# Substitutions in a nanobody against a Paracoccus PRC-barrel protein

The target was a PRC-barrel domain-containing protein from an unclassified Paracoccus.

Target sequence: MGCRETLRAGLAAGLLLAAAPAQAQQEAAPPTREVALRDGAATQLQTAVEDLDTGRRAQAVPALDEAYRVLEVASQGAGGTGPFAEAEASVAKARRQLQNGRPEDAASRLRDTAAALAASRPSPLSQMPGQQDYRGAILINSEGRMLGELRGTDSAGAVVAMIGDWQDTLGFLDLGGRAADLPQDRLVFGEPNALGTVMVVLADPAEQDGVIERWGR

Starting nanobody, numbered sequentially along the chain: QVQLQESGGGLVQAGDSLRLSCAASGRTARNAPLGWFRQAPGKEREFVAASGFYLYYADSVKGRFTISRNNAKNTVYLQMNSLKPEDTAVYYCVARVIEEDDGTGEYEIVLYWGQGTQVTVSS

The two are predicted to dock like this:
Amino acid sequence: MGCRETLRAGLAAGLLLAAAPAQAQQEAAPPTREVALRDGAATQLQTAVEDLDTGRRAQAVPALDEAYRVLEVASQGAGGTGPFAEAEASVAKARRQLQNGRPEDAASRLRDTAAALAASRPSPLSQMPGQQDYRGAILINSEGRMLGELRGTDSAGAVVAMIGDWQDTLGFLDLGGRAADLPQDRLVFGEPNALGTVMVVLADPAEQDGVIERWGR
Amino acid sequence: QVQLQESGGGLVQAGDSLRLSCAASGRTARNAPLGWFRQAPGKEREFVAASGFYLYYADSVKGRFTISRNNAKNTVYLQMNSLKPEDTAVYYCVARVIEEDDGTGEYEIVLYWGQGTQVTVSS
Repeated sequence: MGCRETLRAGLAAGLLLAAAPAQAQQEAAPPTREVALRDGAATQLQTAVEDLDTGRRAQAVPALDEAYRVLEVASQGAGGTGPFAEAEASVAKARRQLQNGRPEDAASRLRDTAAALAASRPSPLSQMPGQQDYRGAILINSEGRMLGELRGTDSAGAVVAMIGDWQDTLGFLDLGGRAADLPQDRLVFGEPNALGTVMVVLADPAEQDGVIERWGR
Repeated sequence: QVQLQESGGGLVQAGDSLRLSCAASGRTARNAPLGWFRQAPGKEREFVAASGFYLYYADSVKGRFTISRNNAKNTVYLQMNSLKPEDTAVYYCVARVIEEDDGTGEYEIVLYWGQGTQVTVSS
């Protein structure tokens, strides 16, 4: 016999474009989702290798985790084959090597993996998340860093996200932040991981402030 | 609808361990963060731990309690070690679900609570 409490999010759906009307020009085309995720993951792998090579294991682990989040989602979107899947599997092994006290082996593997990934022509990513409910999914950028949380879609089909810092113990409460309307064709949708977390990758390296500048309300 | 079923509470001595379990039913709880709050007699309900994107802990339990999740069973666990009398409380499982209020863009965070399980730690 449980109870139910409602916490108001207050998020109103809307479509906002960050372009200035009087100076509006078509911006240069962004890289494809596939290229953005490849480059973002490769960047974080290179960061992890640099940290391991200089003895900074505590700093290498977050960068490696960030790369792995992107690769896991991208591998799923590529159907579990191709350069993303190969990189995901190789990084998983490097993570185990690091956990087992073999940082030199892990660094060697990651160096090869980063080079191969950066040189690859990545497989196309699926656009079709199906009928899955992505409310509450964690939004990350193409480098695997947390941006916020998905809420739903607006009437124009844009994916509504809450951008902000929610990592503390009050993540059970809506601590505020800023709404953003993300174009669905810039997103890559994941499946639940072992903790039940669903991640969605924005195919852009922007951090929270950059997301708000471009897609914020 | 989300329903939460806690188990594993009981009476133990200081220094003992207990493991609480919470099984969540319903597909809408499958991806939701799951966690634990507790309420001691005469006190407000307080956060203990949650399993979401990260694992979160209240300062009072860090190092002694460990939260884990088996997503295939949709079950969250709280391993409580080195229990103290001040850990005595009713422990509630909670799920944080986002629901659309009217289909026009308003979204609410809804907390679903279990019935609670009593943990009593004697001196």

All structures and binding effects were computed rather than measured, and may be mistaken.

## Step 1: A95P/L111K/Y112S

With A95P/L111K/Y112S, the predicted affinity fell, and the starting design remained the baseline. In the binder's CDR3, Leu111 had packed against target Leu7, and Tyr112 had hydrogen-bonded to target Arg4. The variant could not be placed reliably. Losing those side chains, or constraining the backbone with proline, may have contributed.

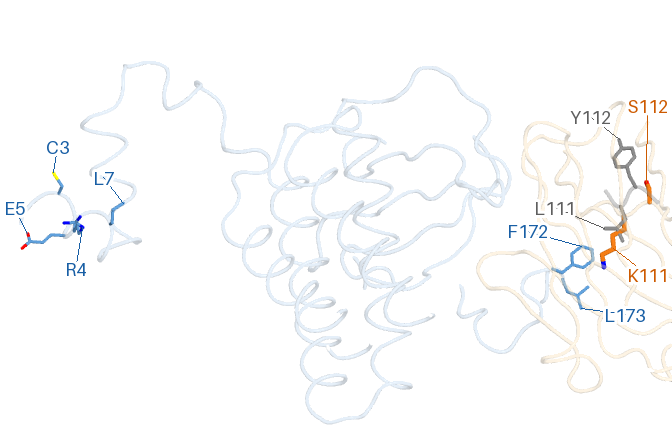
L111K/Y112S near target Arg4, Glu5 and Leu7, with old side chains gray, new ones orange and target residues blue. Dashes in these pictures mark polar contacts in a single prediction; the text goes by what most predictions agree on, which may be fewer bonds.

## Step 2: Y54G/I109T

Introduced into the binder, Y54G/I109T gave a computed affinity that was roughly conserved, and the baseline stood. Binder position 54 lost its packing against target Met146 and Gln167, and position 109 its backbone hydrogen bond to target Leu7. New contacts from binder Leu55 and Asn71 to target Leu195 and Asn193, respectively, perhaps compensated.

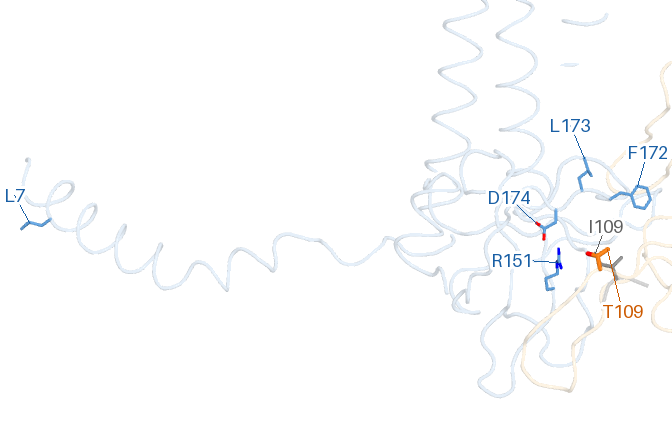
I109T with target Leu7, Arg151 and Asp174.

## Step 3: P33F/G52A

P33F/G52A was predicted to weaken binding greatly and was dropped. Binder Pro33 had rested against target Phe172, while Gly52 made a backbone hydrogen bond to target Thr197. No dependable complex emerged. Both substitutions added bulk, so crowding was a plausible cause.

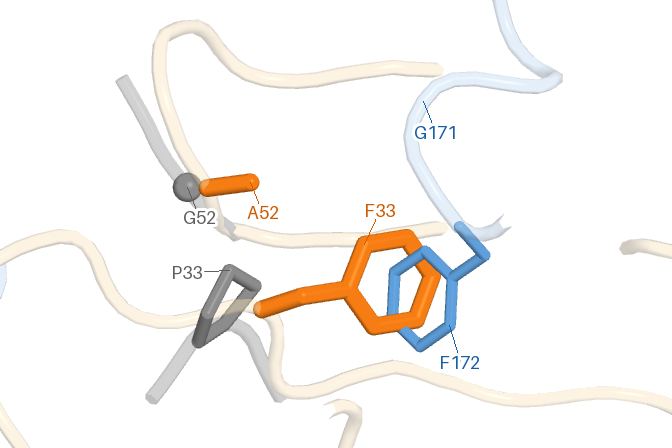
P33F/G52A laid onto the baseline pose, beside target Gly171 and Phe172.

## Step 4: P33L/F53M/G105I

The modelled effect of P33L/F53M/G105I on binding was strongly unfavorable, and the baseline was kept. Phe53 in the binder's CDR2 had covered a largely hydrophobic target patch including Ile138, Met146 and Met199, whereas binder Gly105 had no lasting partner. The new pose was uncertain, but losing the aromatic ring or again disturbing binder Pro33 could have been responsible.

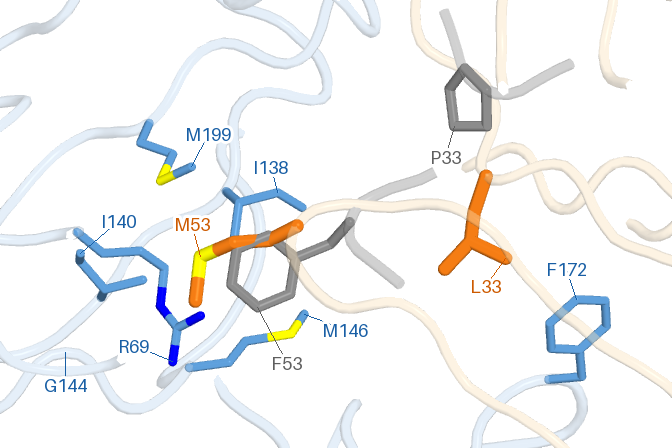
P33L/F53M with target Ile138, Met146, Phe172 and Met199.

## Step 5: Y54M/Y56A/Y112I

Per the model, binding after Y54M/Y56A/Y112I moved upward, and this variant became the baseline. The two CDR2 tyrosines had lain against target Met146, Gln167 and Asp168, whereas Met54 and Ala56 both met target Leu170. Smaller, nonpolar side chains may have accommodated that leucine better. Binder position 112 lost its hydrogen bond to target Arg4, which suggested that this bond was dispensable.

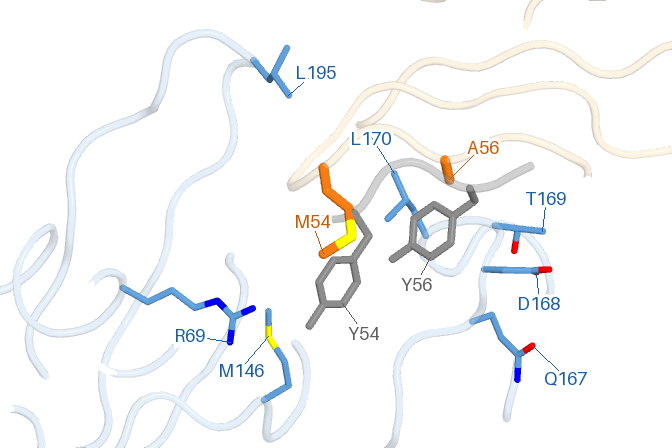
Y54M/Y56A with target Met146, Gln167, Asp168 and Leu170.

## Step 6: G35M/I112L

With G35M/I112L, the predicted affinity fell sharply, and neither substitution was retained. Binder Gly35 had just grazed target Phe172, while Ile112 had no stable contact. The model offered no trustworthy arrangement, but methionine may have occupied space needed by the target's ring.

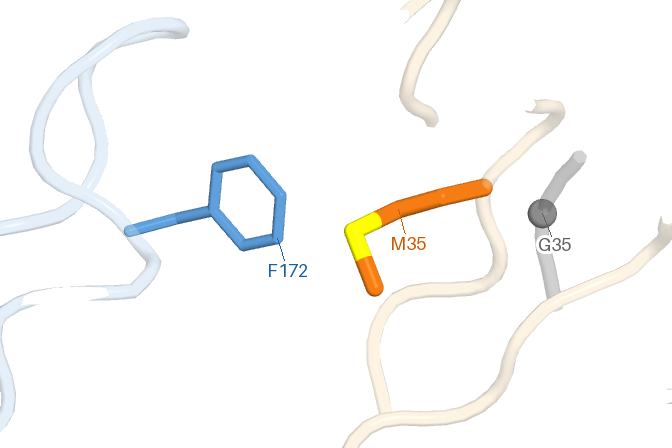
G35M beside target Phe172.

## Step 7: G52H/R96D

Introducing G52H/R96D gave a severely compromised computed affinity, so the baseline stood. Binder Arg96 had formed a salt bridge with target Glu149, hydrogen-bonded to the backbone of Gly171 and leaned on Phe172. Although the variant's placement was unresolved, aspartate would be expected to repel that glutamate. Histidine also added bulk where the binder backbone had met target Thr197.

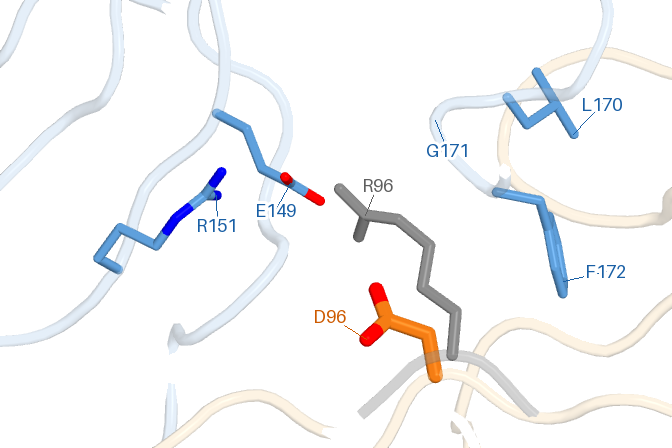
R96D laid onto the baseline pose, with target Glu149, Arg151, Gly171 and Phe172.

## Step 8: E100V/I109N

E100V/I109N was predicted to strengthen binding and was carried forward. Binder Ile109 had by now only brushed target Arg151, but Asn109 hydrogen-bonded to it, a pairing suited to a polar amide. Binder position 100 lost a marginal contact with target Arg135. Elsewhere, binder Asn71 gained a hydrogen bond to the backbone of target Leu195, and Arg96 switched its backbone partner from target Gly171 to Leu170. The gain could not be assigned to either substitution alone.

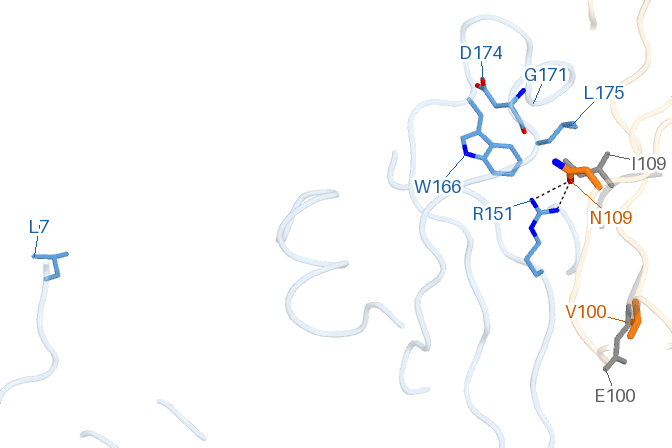
E100V/I109N with target Arg151, Asp174 and Leu175.

## Step 9: G52I/R96K/L111A

For G52I/R96K/L111A, the predicted effect on binding was very unfavorable, and the set was discarded. Binder Arg96 and Leu111 had both flanked target Phe172, and no credible pose survived the changes. Lysine kept the charge but lacked arginine's flat, hydrogen-bonding group, while alanine offered less hydrophobic surface. Enlarging binder Gly52, next to target Leu170, was another possible cause.

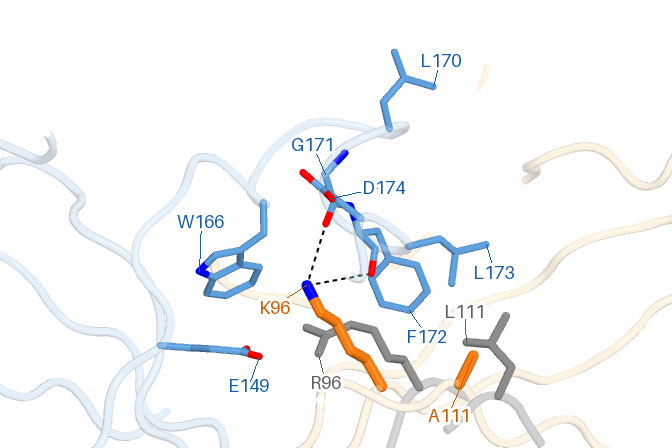
R96K/L111A with target Glu149, Leu170 and Phe172.

## Step 10: A50I/M54Y/A56Y

Modelled binding after A50I/M54Y/A56Y moved far below the baseline, which was retained. The restored tyrosines did find partners: Tyr54 met target Met146, and Tyr56 hydrogen-bonded to the backbone of target Trp166. However, binder positions 50 and 54 stopped packing against target Leu170, Arg96 lost its hydrogen bond there, and binder Phe47 lost target Phe172 and Leu173. The added bulk appeared to unseat this target loop, at a cost the new contacts did not repay.

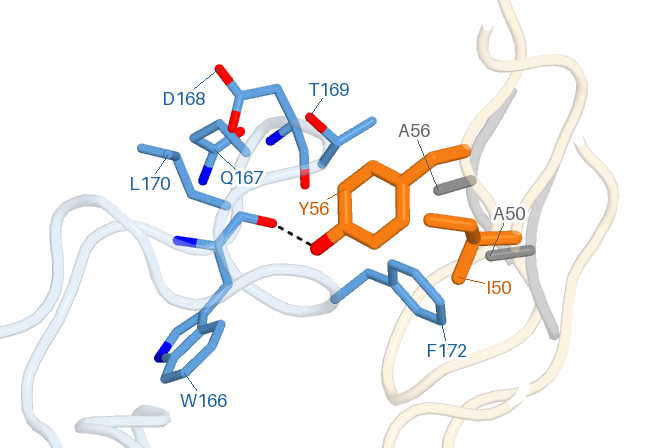
A50I/A56Y with target Trp166, Gln167, Leu170 and Phe172.

## Step 11: V94L/A95P

With V94L/A95P, the computed affinity dropped steeply, leaving the baseline in place. At the base of CDR3, binder Val94 had packed against target Phe172, with Ala95 at the contact's edge. The variant had no convincing pose. Leucine may have crowded the ring, or proline may have distorted the supporting backbone.

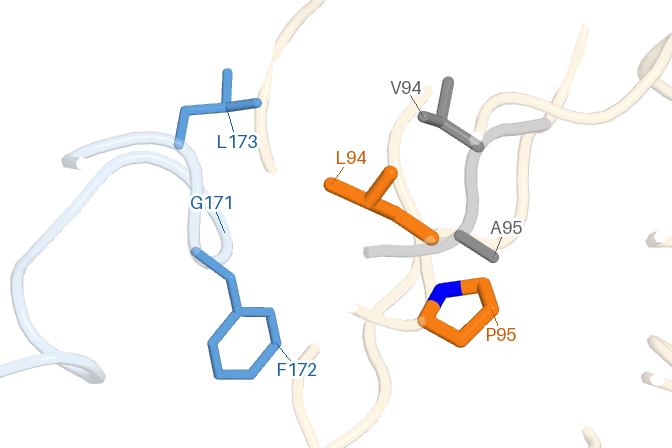
V94L/A95P with target Gly171, Phe172 and Leu173.

## Step 12: G35T/V94L/Y107L

Placed in the binder, G35T/V94L/Y107L gave a badly compromised predicted affinity and was set aside. Binder Tyr107 had lain across target Arg151, Gly152 and Val160 and hydrogen-bonded to the backbone of Thr153. Leucine lacked both its ring and its hydroxyl, while the other substitutions again added volume near target Phe172. The complex was too uncertain to distinguish these explanations.

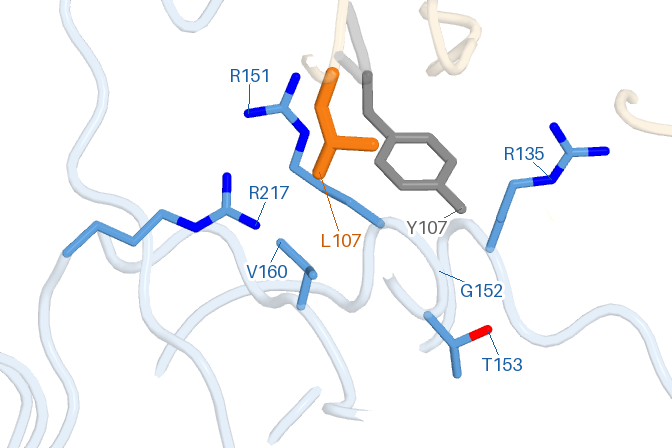
Y107L with target Arg151, Gly152, Thr153 and Val160.

## Step 13: A50V/F53E

A50V/F53E was predicted to weaken binding substantially and was not kept. Binder Ala50 had fitted against target Leu170 and Phe172, and Phe53 against target Ile138, Met146 and Leu170. No reliable pose was found. Burying a carboxylate on this nonpolar patch was probably costly, and valine may have been too bulky at position 50, like isoleucine earlier.

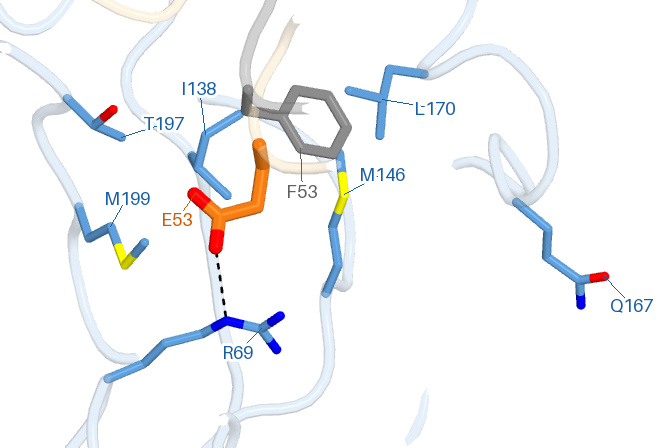
F53E with target Arg69, Ile138, Met146 and Leu170.

## Step 14: E108K/I112Y

The computed effect of E108K/I112Y on binding was favorable, making this the new baseline. Neither binder position held a persistent target contact before or after, so direct contacts did not explain the gain. Elsewhere, binder Phe53, Ala56 and Ile98 gained packing against target Arg69, Leu170 and Glu149, respectively, while binder Tyr107 and Asn109 lost their hydrogen bonds to the target. An indirect effect through CDR3 shape or charge was possible.

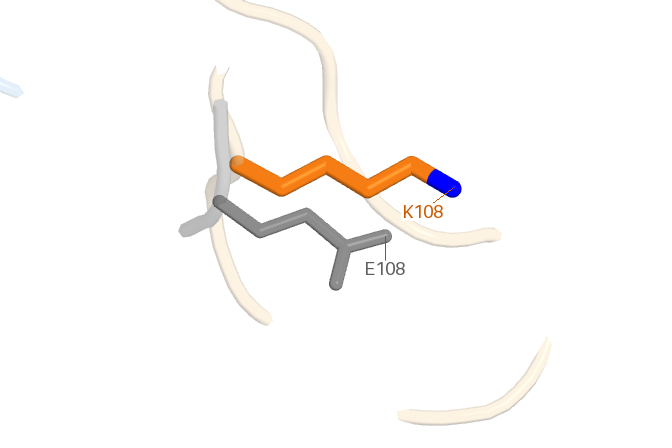
E108K, with no target residue near enough to be drawn.

## Step 15: S51N/F53Y

Per the model, binding after S51N/F53Y moved sharply downward, and the baseline stayed. Binder Tyr53 kept target Ile138 and Met146 but lost Arg69, Gln167, Leu170 and Met199, and position 51 lost its faint contact with target Leu170. The added hydroxyl may have suited this patch poorly, although Asn51 could have shared the blame. Binder Asn109 regained its hydrogen bond to target Arg151 without rescuing the variant.

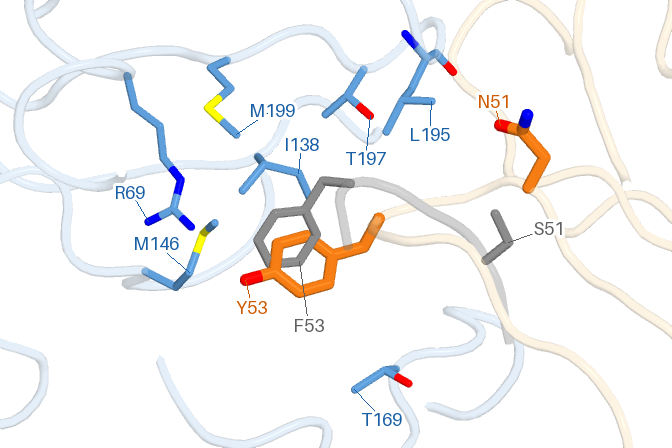
S51N/F53Y with target Arg69, Ile138, Met146 and Met199.

## The final design and the target's preferences

The best design came from step 14 and carried Y54M/Y56A/E100V/E108K/I109N, with position 112 back to tyrosine. It was predicted to bind far better than the start, through a confidently modelled interface.

Final sequence: QVQLQESGGGLVQAGDSLRLSCAASGRTARNAPLGWFRQAPGKEREFVAASGFMLAYADSVKGRFTISRNNAKNTVYLQMNSLKPEDTAVYYCVARVIEVDDGTGEYKNVLYWGQGTQVTVSS

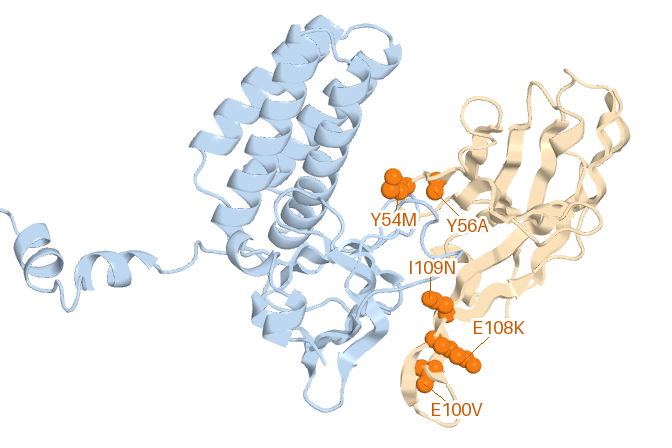
The final complex, with the target pale blue, the binder pale orange and side chains that differ from the start as orange spheres.

The predictions favored a close hydrophobic fit around target Phe172, supplied by binder Pro33, Phe37, Phe47, Ala50, Val94 and Leu111. In CDR2 they favored phenylalanine at 53 over target Ile138, Met146 and Met199, with a flexible methionine at 54 and a small alanine at 56 against target Leu170. In CDR3 they favored keeping Arg96 for target Glu149 and the Leu170 backbone, with nonpolar Ile98 and aromatic Tyr107 against target Arg135 and Arg151. The initial contacts with the target's N-terminus were absent from the final interface.

The changes to avoid, according to the predictions, were added bulk at binder positions 33, 35, 50, 52 and 94, proline at 95, tyrosines at 54 and 56, and replacement of Phe53 or Arg96. Because every step combined substitutions, each of these preferences remained an inference.